# Side-chain changes in an antibody Fv modelled against a winged helix-turn-helix protein

The target is a winged helix-turn-helix domain-containing protein from Eubacteriales, and the sequence studied may represent a single domain. Its site is a largely helical surface bordered by loops and strands. All structures and effects described here are computational predictions, and none has been confirmed by experiment.

Target sequence: MQWQNEADVLWYGAVCVQLSTQRVFVQGQAVHLAPMEYCLLCYLLQHQGQILSRRELFLQVWGAPAGLKTRTLDAHVHALRKKLALGGRLETVFRVGYRLRLPAEAGAAPAAAPAGSAKP

Starting antibody Fv: VH: QVQLVQSGAEVKKPGSSVKVSCKASGYTSLLYSTNWVRQAPGQGLEYLGIIYAVNLVPNYNEKFKGRVTITADKSTSTAYMELSSLRSEDTAVYYCARSHRFVILRSSGTFVWGQGTMVTVSS VL: DVVMTQSPLSLPVTLGQPASISCRSSQSVLLSKRYTYLYWFQQRPGQSPRRLIYQASNRASGVPDRFSGSGSGTDFTLKISRVEAEDVGVYYCMQQLLFPGTFGQGTKLEIK

Here is the predicted structure of the unmutated complex.
Amino acid sequence: MQWQNEADVLWYGAVCVQLSTQRVFVQGQAVHLAPMEYCLLCYLLQHQGQILSRRELFLQVWGAPAGLKTRTLDAHVHALRKKLALGGRLETVFRVGYRLRLPAEAGAAPAAAPAGSAKP
Amino acid sequence: QVQLVQSGAEVKKPGSSVKVSCKASGYTSLLYSTNWVRQAPGQGLEYLGIIYAVNLVPNYNEKFKGRVTITADKSTSTAYMELSSLRSEDTAVYYCARSHRFVILRSSGTFVWGQGTMVTVSS
Amino acid sequence: DVVMTQSPLSLPVTLGQPASISCRSSQSVLLSKRYTYLYWFQQRPGQSPRRLIYQASNRASGVPDRFSGSGSGTDFTLKISRVEAEDVGVYYCMQQLLFPGTFGQGTKLEIK
């Protein structure tokens, strides 16, 4: 199920996002996300399977022009991988940005490693 | 479904300040941003600035930088725009508008406008 | 700032006939070759603006299907297939890719 309205629940494997309360769960256990981590997660969930450039992520999630403090994005991605046990399902696309793999893809994916390889 | 209700009309003297409020009824979200736009009588729309709900960081149109202050209070779901050093050319209807941070959403939840607040600056 | 230029600025139309409004941006408002940060708003006399079109071509909820948007990059068009009396008002295009957001001058649609 994708976005239907602002009150919907988003699912990604064991990850559940309650939009109305802005709470996040992994296997039913609440997980605390910083506000920008939450915003980034919601954007990634909305665009599952799509390669999202760094410029797009900064503009859409932070509301800022591309190139401003590039390490901020990387730190938030690292936090999401760790807090939500996403591993390689939240994929680094070398020299481009990031992609949250489709759940069926991720379920069969190899061991999660933030590889340096990019694939257009 | 989301409604934006703005504070009432104001009459101000040159050199003073005005603070317009914009309260969202119903659902609140870190995913919204509040835009401020004005319209002088018989004129087009002019963008003042924005505040992001996620981090409460404003961004201002450089034309108004130094005179405009945009803030928000999450607990009351209210955004504020304050314009200082008022001049007669600041006479306008001031609108708030909520936009979704993710312009590509399929839902029609983007760009909901408040009813407007008339600010008249006269001596 | 991105300059948004609308034409015509005044558009008298016979009831039931089509109408077309052009909007040109001074810079591309297309992000990543996928997302067009172009909106159309309608402002009826005495009212707040209301959304019509987002992402250049998507109708907002509750907007009649006689309204359609098209275009890409820098050139955009709003069309009304059959103008009705309730369509009287001023139409604005807006971009929000590059801060600050900017509006066209407005096109006043009138029934002649």

Numbering runs sequentially along each chain and follows no antibody scheme. Initially, heavy Leu31 and Phe102 lie against target Cys39 and Cys42, heavy Val54 covers target Pro35 and Met36, and the light chain reaches target His47 and Glu56. Each design is built from, and compared with, the best sequence so far, termed the parent sequence.

## 1. Heavy 103; light 33 and 34

This design changes heavy valine 103 to alanine, light lysine 33 to asparagine and light arginine 34 to glycine. The arginine grazes target Gln50, while the others have no stable contact.

Predicted affinity decreases sharply, and the complex cannot be placed reliably. Removing two positive charges from CDR-L1, or loosening it with glycine, may be responsible.

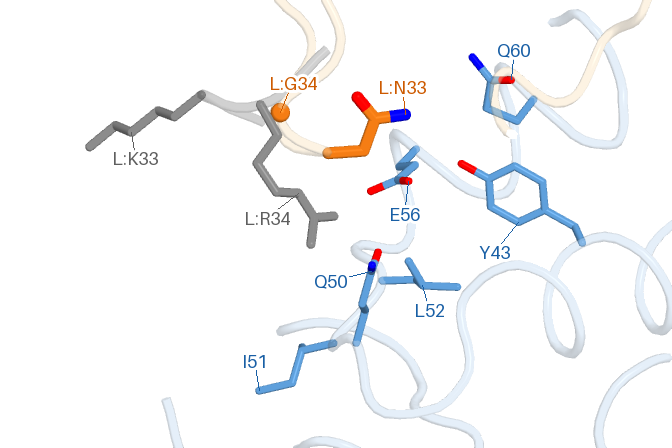
Light lysine 33 to asparagine and arginine 34 to glycine are overlaid on the parent pose near target Gln50 and Glu56, with old side chains gray, new ones orange and target residues blue. The close-ups each come from a single predicted structure, whose polar contacts are dashed; a bond that most other predictions lack is treated as absent in the text.

## 2. Heavy 54 and 105; light 34

The changes are heavy valine 54 to phenylalanine, heavy leucine 105 to tyrosine and light arginine 34 to tyrosine. The valine rests on target Pro35 and Met36; the leucine and arginine only brush target Glu6 and Gln50, respectively.

The combination is computed to be strongly unfavorable and yields no dependable structure. Three added aromatic rings may exceed the available space.

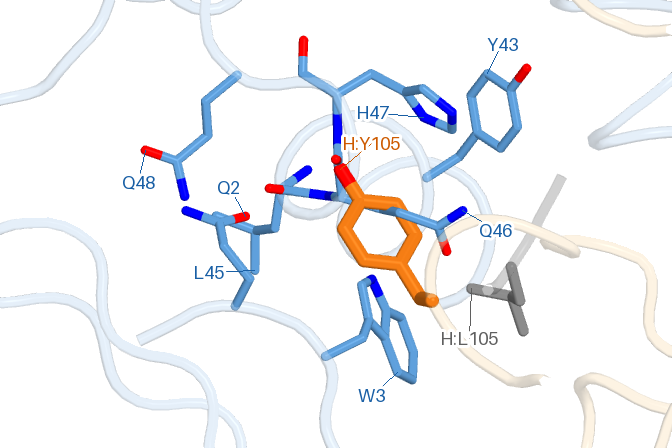
Heavy leucine 105 to tyrosine is overlaid on the parent pose near target Trp3, Gln46 and His47.

## 3. Heavy 27, 32 and 104

The heavy chain changes are tyrosine 27 to phenylalanine, tyrosine 32 to lysine and isoleucine 104 to leucine. Heavy Tyr27 contacts target Glu6, Leu19 and Ser20 and hydrogen-bonds to the Leu19 backbone. Heavy Tyr32 also meets target Glu6, and the isoleucine skims target Gln46.

Predicted affinity is essentially unchanged, so the parent sequence stays. Lacking the hydroxyl, heavy Phe27 loses the hydrogen bond and lies on target Ser20 and Gln22, while the lysine finds no lasting partner. Heavy Leu104 and Arg101 gain packing and backbone-mediated hydrogen bonds with target Gln46 and Trp62, respectively, which may offset those losses.

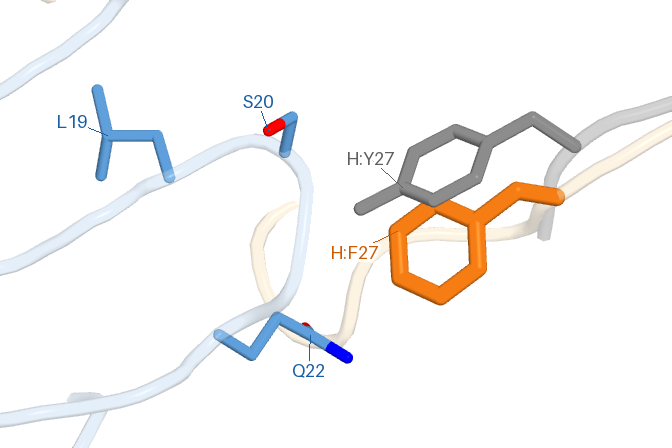
Heavy tyrosine 27 to phenylalanine appears beside target Leu19, Ser20 and Gln22, with the parent overlaid on the new pose.

## 4. Heavy 30 and 102; light 34

This design changes heavy leucine 30 to lysine, heavy phenylalanine 102 to tyrosine and light arginine 34 to leucine. Heavy Leu30 contacts target Gln22 and Pro35, with a backbone hydrogen bond to the former. The phenylalanine sits against target Cys39, Cys42 and Tyr43, and the arginine grazes target Gln50.

These changes are predicted to weaken binding greatly, leaving no reliable pose. A charge and a hydroxyl are plausibly costly to bury on this mostly nonpolar surface, although the lost arginine could also matter.

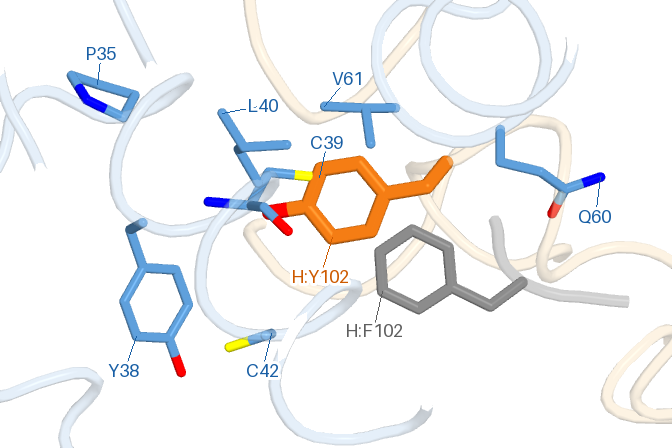
Heavy phenylalanine 102 to tyrosine is overlaid on the parent pose near target Cys39, Cys42 and Val61.

## 5. Heavy 27, 52 and 54

Here the heavy chain changes are tyrosine 27 to arginine, tyrosine 52 to asparagine and valine 54 to methionine. On the target, the first residue meets Glu6, Leu19 and Ser20, the second Gly63, and the third Pro35 and Met36.

Predicted affinity decreases, and the binding geometry is uncertain. Exchanging two rings and a compact valine for polar or flexible side chains may erode the fit.

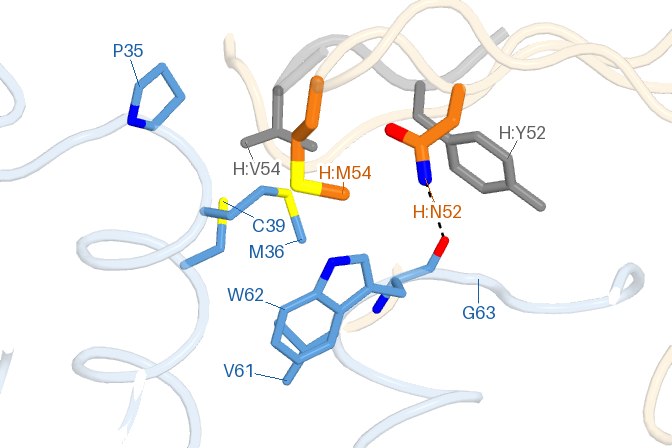
Heavy valine 54 to methionine and tyrosine 52 to asparagine are shown with target Pro35, Met36 and Gly63.

## 6. Heavy 103, 105 and 110

Within heavy CDR-H3, this design changes valine 103 to alanine, leucine 105 to isoleucine and threonine 110 to glycine. Only the leucine reaches the target, marginally, at Glu6.

The set is computed to be about neutral and is not retained. Heavy Ile105 now lies against target His47, while the other two positions remain unengaged. Light Tyr35 gains a hydrogen bond to that histidine, and heavy Arg101 engages target Trp62, so added contacts need not raise predicted affinity. Tolerance of the alanine here points toward the light chain changes as the problem in design 1.

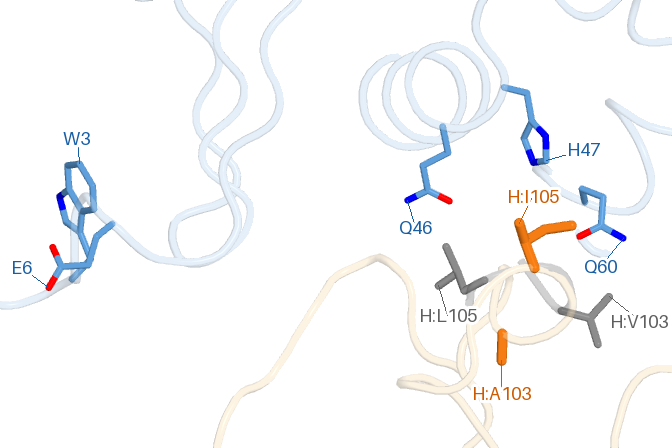
Heavy leucine 105 to isoleucine and valine 103 to alanine are shown with target Glu6, Gln46 and His47.

## 7. Heavy 52, 105 and 106; light 31

Heavy tyrosine 52 to leucine, leucine 105 to isoleucine and arginine 106 to lysine accompany light leucine 31 to tyrosine. Heavy Tyr52 rests on target Gly63, heavy Leu105 brushes target Glu6, and the arginine has no stable partner. Light Leu31 lies against target Glu56.

Predicted affinity increases, and this design becomes the parent sequence. Light Tyr31 keeps the packing and adds a hydrogen bond to target Glu56, while the heavy Ile104 backbone bonds to target Gln46. The altered heavy residues make marginal contact at most. A hydroxyl suits a carboxylate better than leucine does, a plausible but unisolated source of the gain.

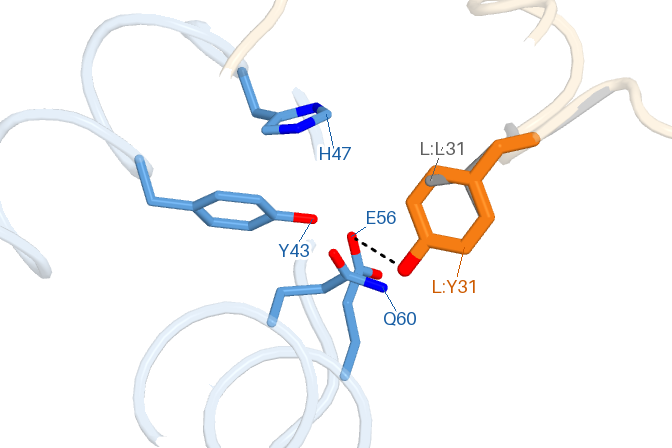
Light leucine 31 to tyrosine appears near target Tyr43, His47 and Glu56, with the parent overlaid on the new pose.

## 8. Light 33, 96 and 97

The light chain changes are lysine 33 to asparagine in CDR-L1, and glutamine 96 to asparagine and leucine 97 to glutamine in CDR-L3. None of the original residues contacts the target consistently.

The design is predicted to strengthen binding, and all three changes are carried forward. The new residues are equally unengaged, so direct contacts do not explain the improvement.

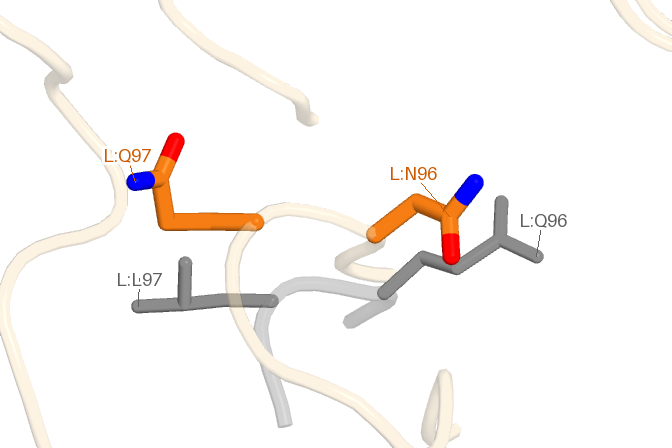
Light leucine 97 to glutamine and glutamine 96 to asparagine are shown with no target residue near enough to draw.

## 9. Heavy 101 and 104; light 37

This design changes heavy arginine 101 to leucine, heavy isoleucine 104 to leucine and light tyrosine 37 to asparagine. In the current parent, the arginine contacts target Gln60, the isoleucine lies among target Leu10, Cys42 and Gln46, and the tyrosine hydrogen-bonds to that same Gln46.

A large decrease in predicted affinity follows, with no trustworthy pose. Because heavy Leu104 is tolerated in design 3, suspicion falls on shortening the arginine and tyrosine, though that comparison involves a different parent.

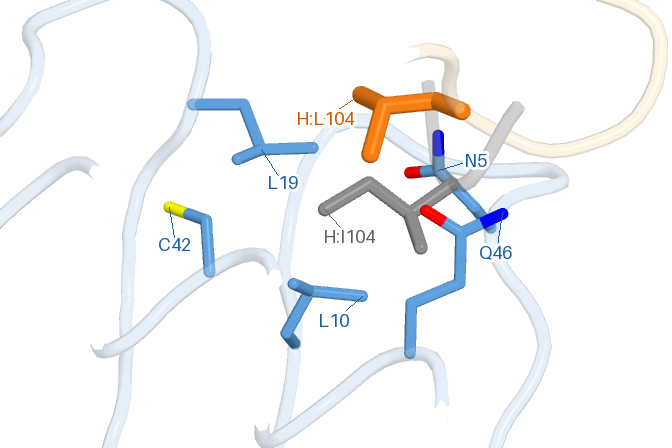
Heavy isoleucine 104 to leucine is shown with target Leu10, Cys42 and Gln46.

## 10. Heavy 32, 33 and 103

The heavy chain changes are tyrosine 32 to leucine, serine 33 to alanine and valine 103 to alanine. The first two residues lack stable contacts in this parent, whereas the valine leans on target Gln46 and hydrogen-bonds to it through the backbone.

The result is computed to be strongly favorable and becomes the parent sequence. Heavy Ala103 keeps only the backbone bond, heavy Leu32 and Ala33 remain unengaged, and light Tyr31 no longer packs against target Glu56. These contacts do not account for the gain, which may instead reflect better-shaped heavy chain loops.

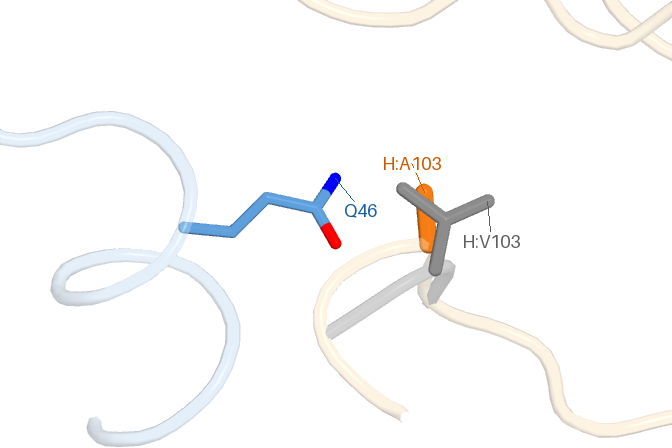
Heavy valine 103 to alanine is shown beside target Gln46.

## 11. Heavy 52, 57 and 106

This design changes heavy leucine 52 to asparagine, valine 57 to asparagine and lysine 106 to arginine. The leucine skims target Val61, Trp62 and Gly63, the valine rests on that glycine, and the lysine has no regular partner.

Predicted affinity decreases markedly, even though heavy Asn57 hydrogen-bonds to the backbone of target Trp62 and Gly63. Heavy Asn52 grazes the same residues, and heavy Arg106 brushes target Asp8. The new bonds may not repay the cost of stripping water from the amides and giving up nonpolar packing.

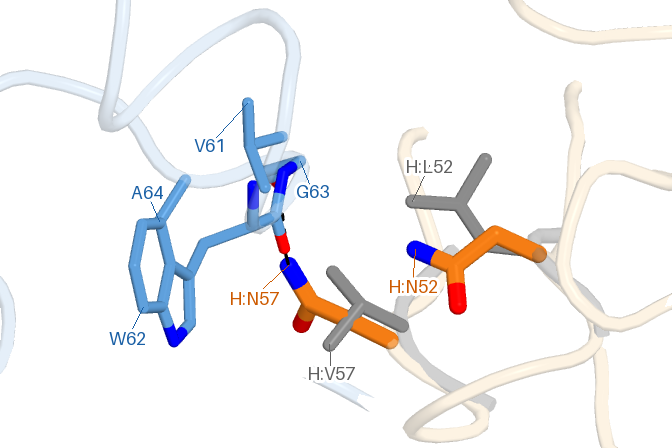
Heavy valine 57 to asparagine and leucine 52 to asparagine are shown with target Val61, Trp62 and Gly63.

## 12. Heavy 55, 100 and 106; light 34

Heavy asparagine 55 to histidine, histidine 100 to tyrosine and lysine 106 to arginine are combined with light arginine 34 to glycine. The asparagine contacts target Met36 and bonds to the target Trp62 backbone. Light Arg34 skims target Trp3, Leu45 and Gln46; the other two residues lack stable contacts.

Together they are predicted to weaken binding substantially. Heavy His55 keeps the hydrogen bond but loses the methionine contact, and the other new residues are unengaged. Despite some gains elsewhere, heavy Arg101 and light Tyr37 lose their bonds to target Gln60 and Gln46, respectively, and heavy Ile104 leaves target Leu10. This suggests a broad shift of the interface.

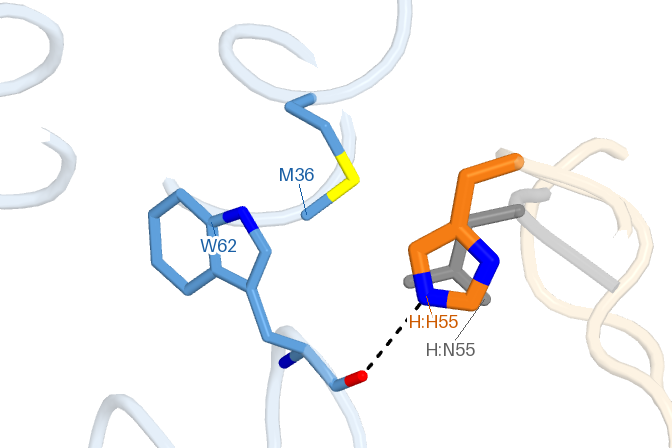
Heavy asparagine 55 to histidine is shown with target Met36 and Trp62.

## 13. Heavy 55, 57 and 104

The heavy chain changes are asparagine 55 to tyrosine, valine 57 to proline and isoleucine 104 to leucine. The asparagine engages target Met36 and Trp62, and the valine target Gly63. The isoleucine nestles among target Trp3, Leu10, Leu45 and Gln46, its backbone bonded to the glutamine.

This combination is computed to be highly unfavorable. Heavy Tyr55 and Pro57 disengage, and heavy Leu56 takes over contact with target Met36 and Trp62, suggesting a rearranged CDR-H2. Heavy Leu104 trades target Trp3 and Leu45 for Leu19 and Cys42 and loses its backbone bond, while heavy Phe102 leaves that cysteine. Either loop could underlie the decline.

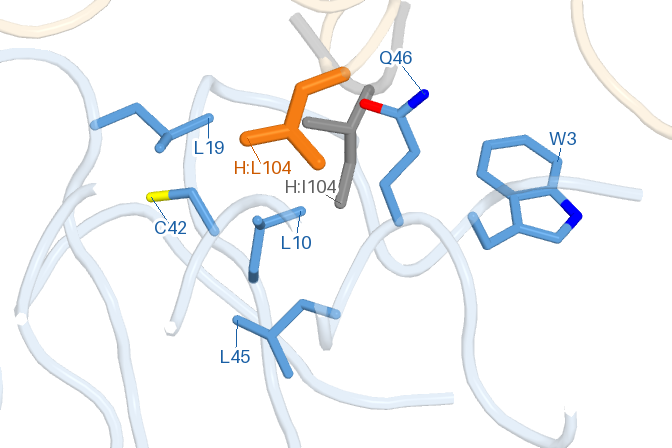
Heavy isoleucine 104 to leucine is shown among target Trp3, Leu10, Leu19, Cys42, Leu45 and Gln46.

## 14. Heavy 102 and 103; light 32

This design changes heavy phenylalanine 102 to valine, heavy alanine 103 to leucine and light serine 32 to asparagine. The ring covers target Cys42 and Tyr43, the alanine backbone bonds to target Gln46, and the serine bonds to target Gln50.

Predicted affinity decreases steeply. Heavy Val102 retains the ring's partners and adds target Gln46, and heavy Leu103 keeps the backbone bond. Light Asn32 bonds instead to target Glu56, while heavy Ser29 loses its bond to target Gln22. Valine may fill the space less completely than phenylalanine, but its effect is not isolated.

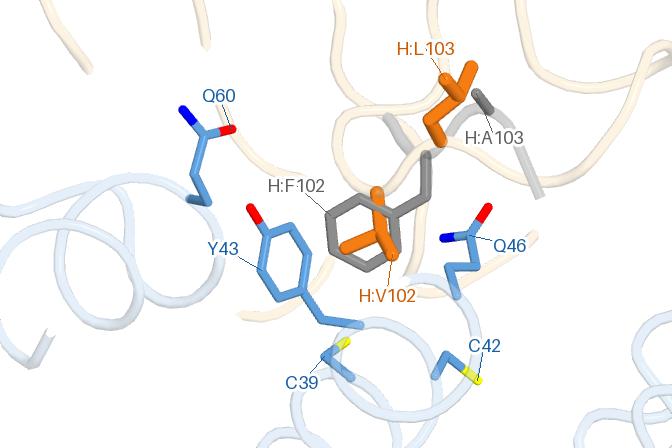
Heavy phenylalanine 102 to valine and alanine 103 to leucine are shown with target Cys42, Tyr43 and Gln46.

## 15. Heavy 29 and 59; light 34

The changes are heavy serine 29 to valine, heavy asparagine 59 to tryptophan and light arginine 34 to aspartate. The serine hydrogen-bonds to target Gln22 and the asparagine to the target Gly63 backbone, while the arginine brushes target Trp3, Leu45 and Gln46.

The design is predicted to weaken binding. Heavy Val29 only grazes target Gln22, and the other new residues find no lasting contact. The lost hydrogen bonds are a likely cause, possibly compounded by the charge reversal.

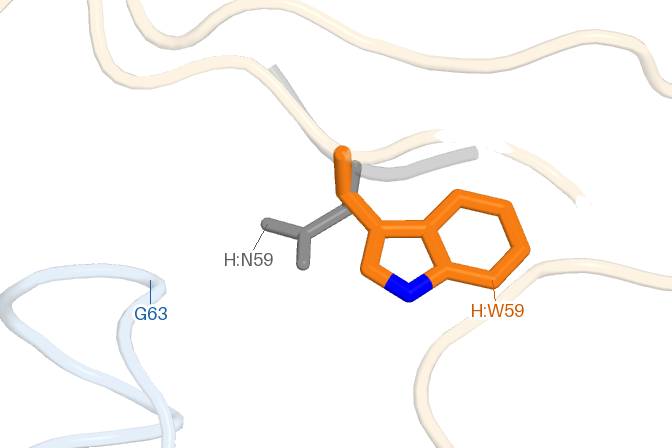
Heavy asparagine 59 to tryptophan is shown near target Gly63.

## Conclusions

Design 10 is the best overall, with far higher predicted affinity than the starting Fv and a confidently modelled interface. It accumulates the changes of designs 7, 8 and 10: heavy Leu32, Ala33, Leu52, Ala103, Ile105 and Lys106, and light Tyr31, Asn33, Asn96 and Gln97.

Final sequence: VH: QVQLVQSGAEVKKPGSSVKVSCKASGYTSLLLATNWVRQAPGQGLEYLGIILAVNLVPNYNEKFKGRVTITADKSTSTAYMELSSLRSEDTAVYYCARSHRFAIIKSSGTFVWGQGTMVTVSS VL: DVVMTQSPLSLPVTLGQPASISCRSSQSVLYSNRYTYLYWFQQRPGQSPRRLIYQASNRASGVPDRFSGSGSGTDFTLKISRVEAEDVGVYYCMQNQLFPGTFGQGTKLEIK

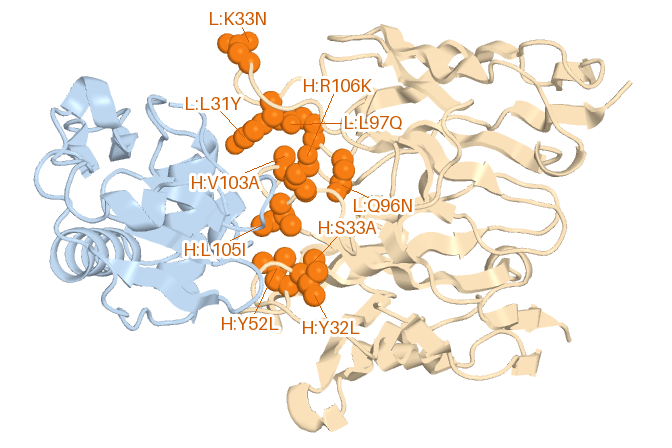
The final complex is shown with the target pale blue, the binder pale orange and side chains that differ from the start as orange spheres.

The predictions favor a nonpolar core. Heavy Leu30, Leu31, Val54 and Phe102 cover the target helix from Pro35 to Tyr43, and heavy Ile104 fits among target Trp3, Leu10 and Leu45. Target Gln46 acts as a polar anchor, bonded by light Tyr37 and the backbones of heavy Ala103 and Ile104.

Around this core, the models favor hydrogen-bonding side chains of suitable reach. Light Tyr31 meets target Tyr43 and Glu56, while heavy Ser29 and light Ser32 meet target Gln22 and Gln50, respectively. Heavy Asn55, Asn59 and Arg101 bond to the target backbone from Gln60 to Gly63, alongside nonpolar residues at heavy 52 and 57.

The predictions disfavor designs with asparagine at heavy 52 or 57, bulkier residues at heavy 54, 55 or 59, or a replacement for heavy Phe102. Every design that replaces light Arg34 also fares worse, despite that residue's marginal contacts. Since all changes come in groups, these preferences remain inferences, and the predicted gains in designs 8 and 10 suggest that residues with little direct contact also deserve attention.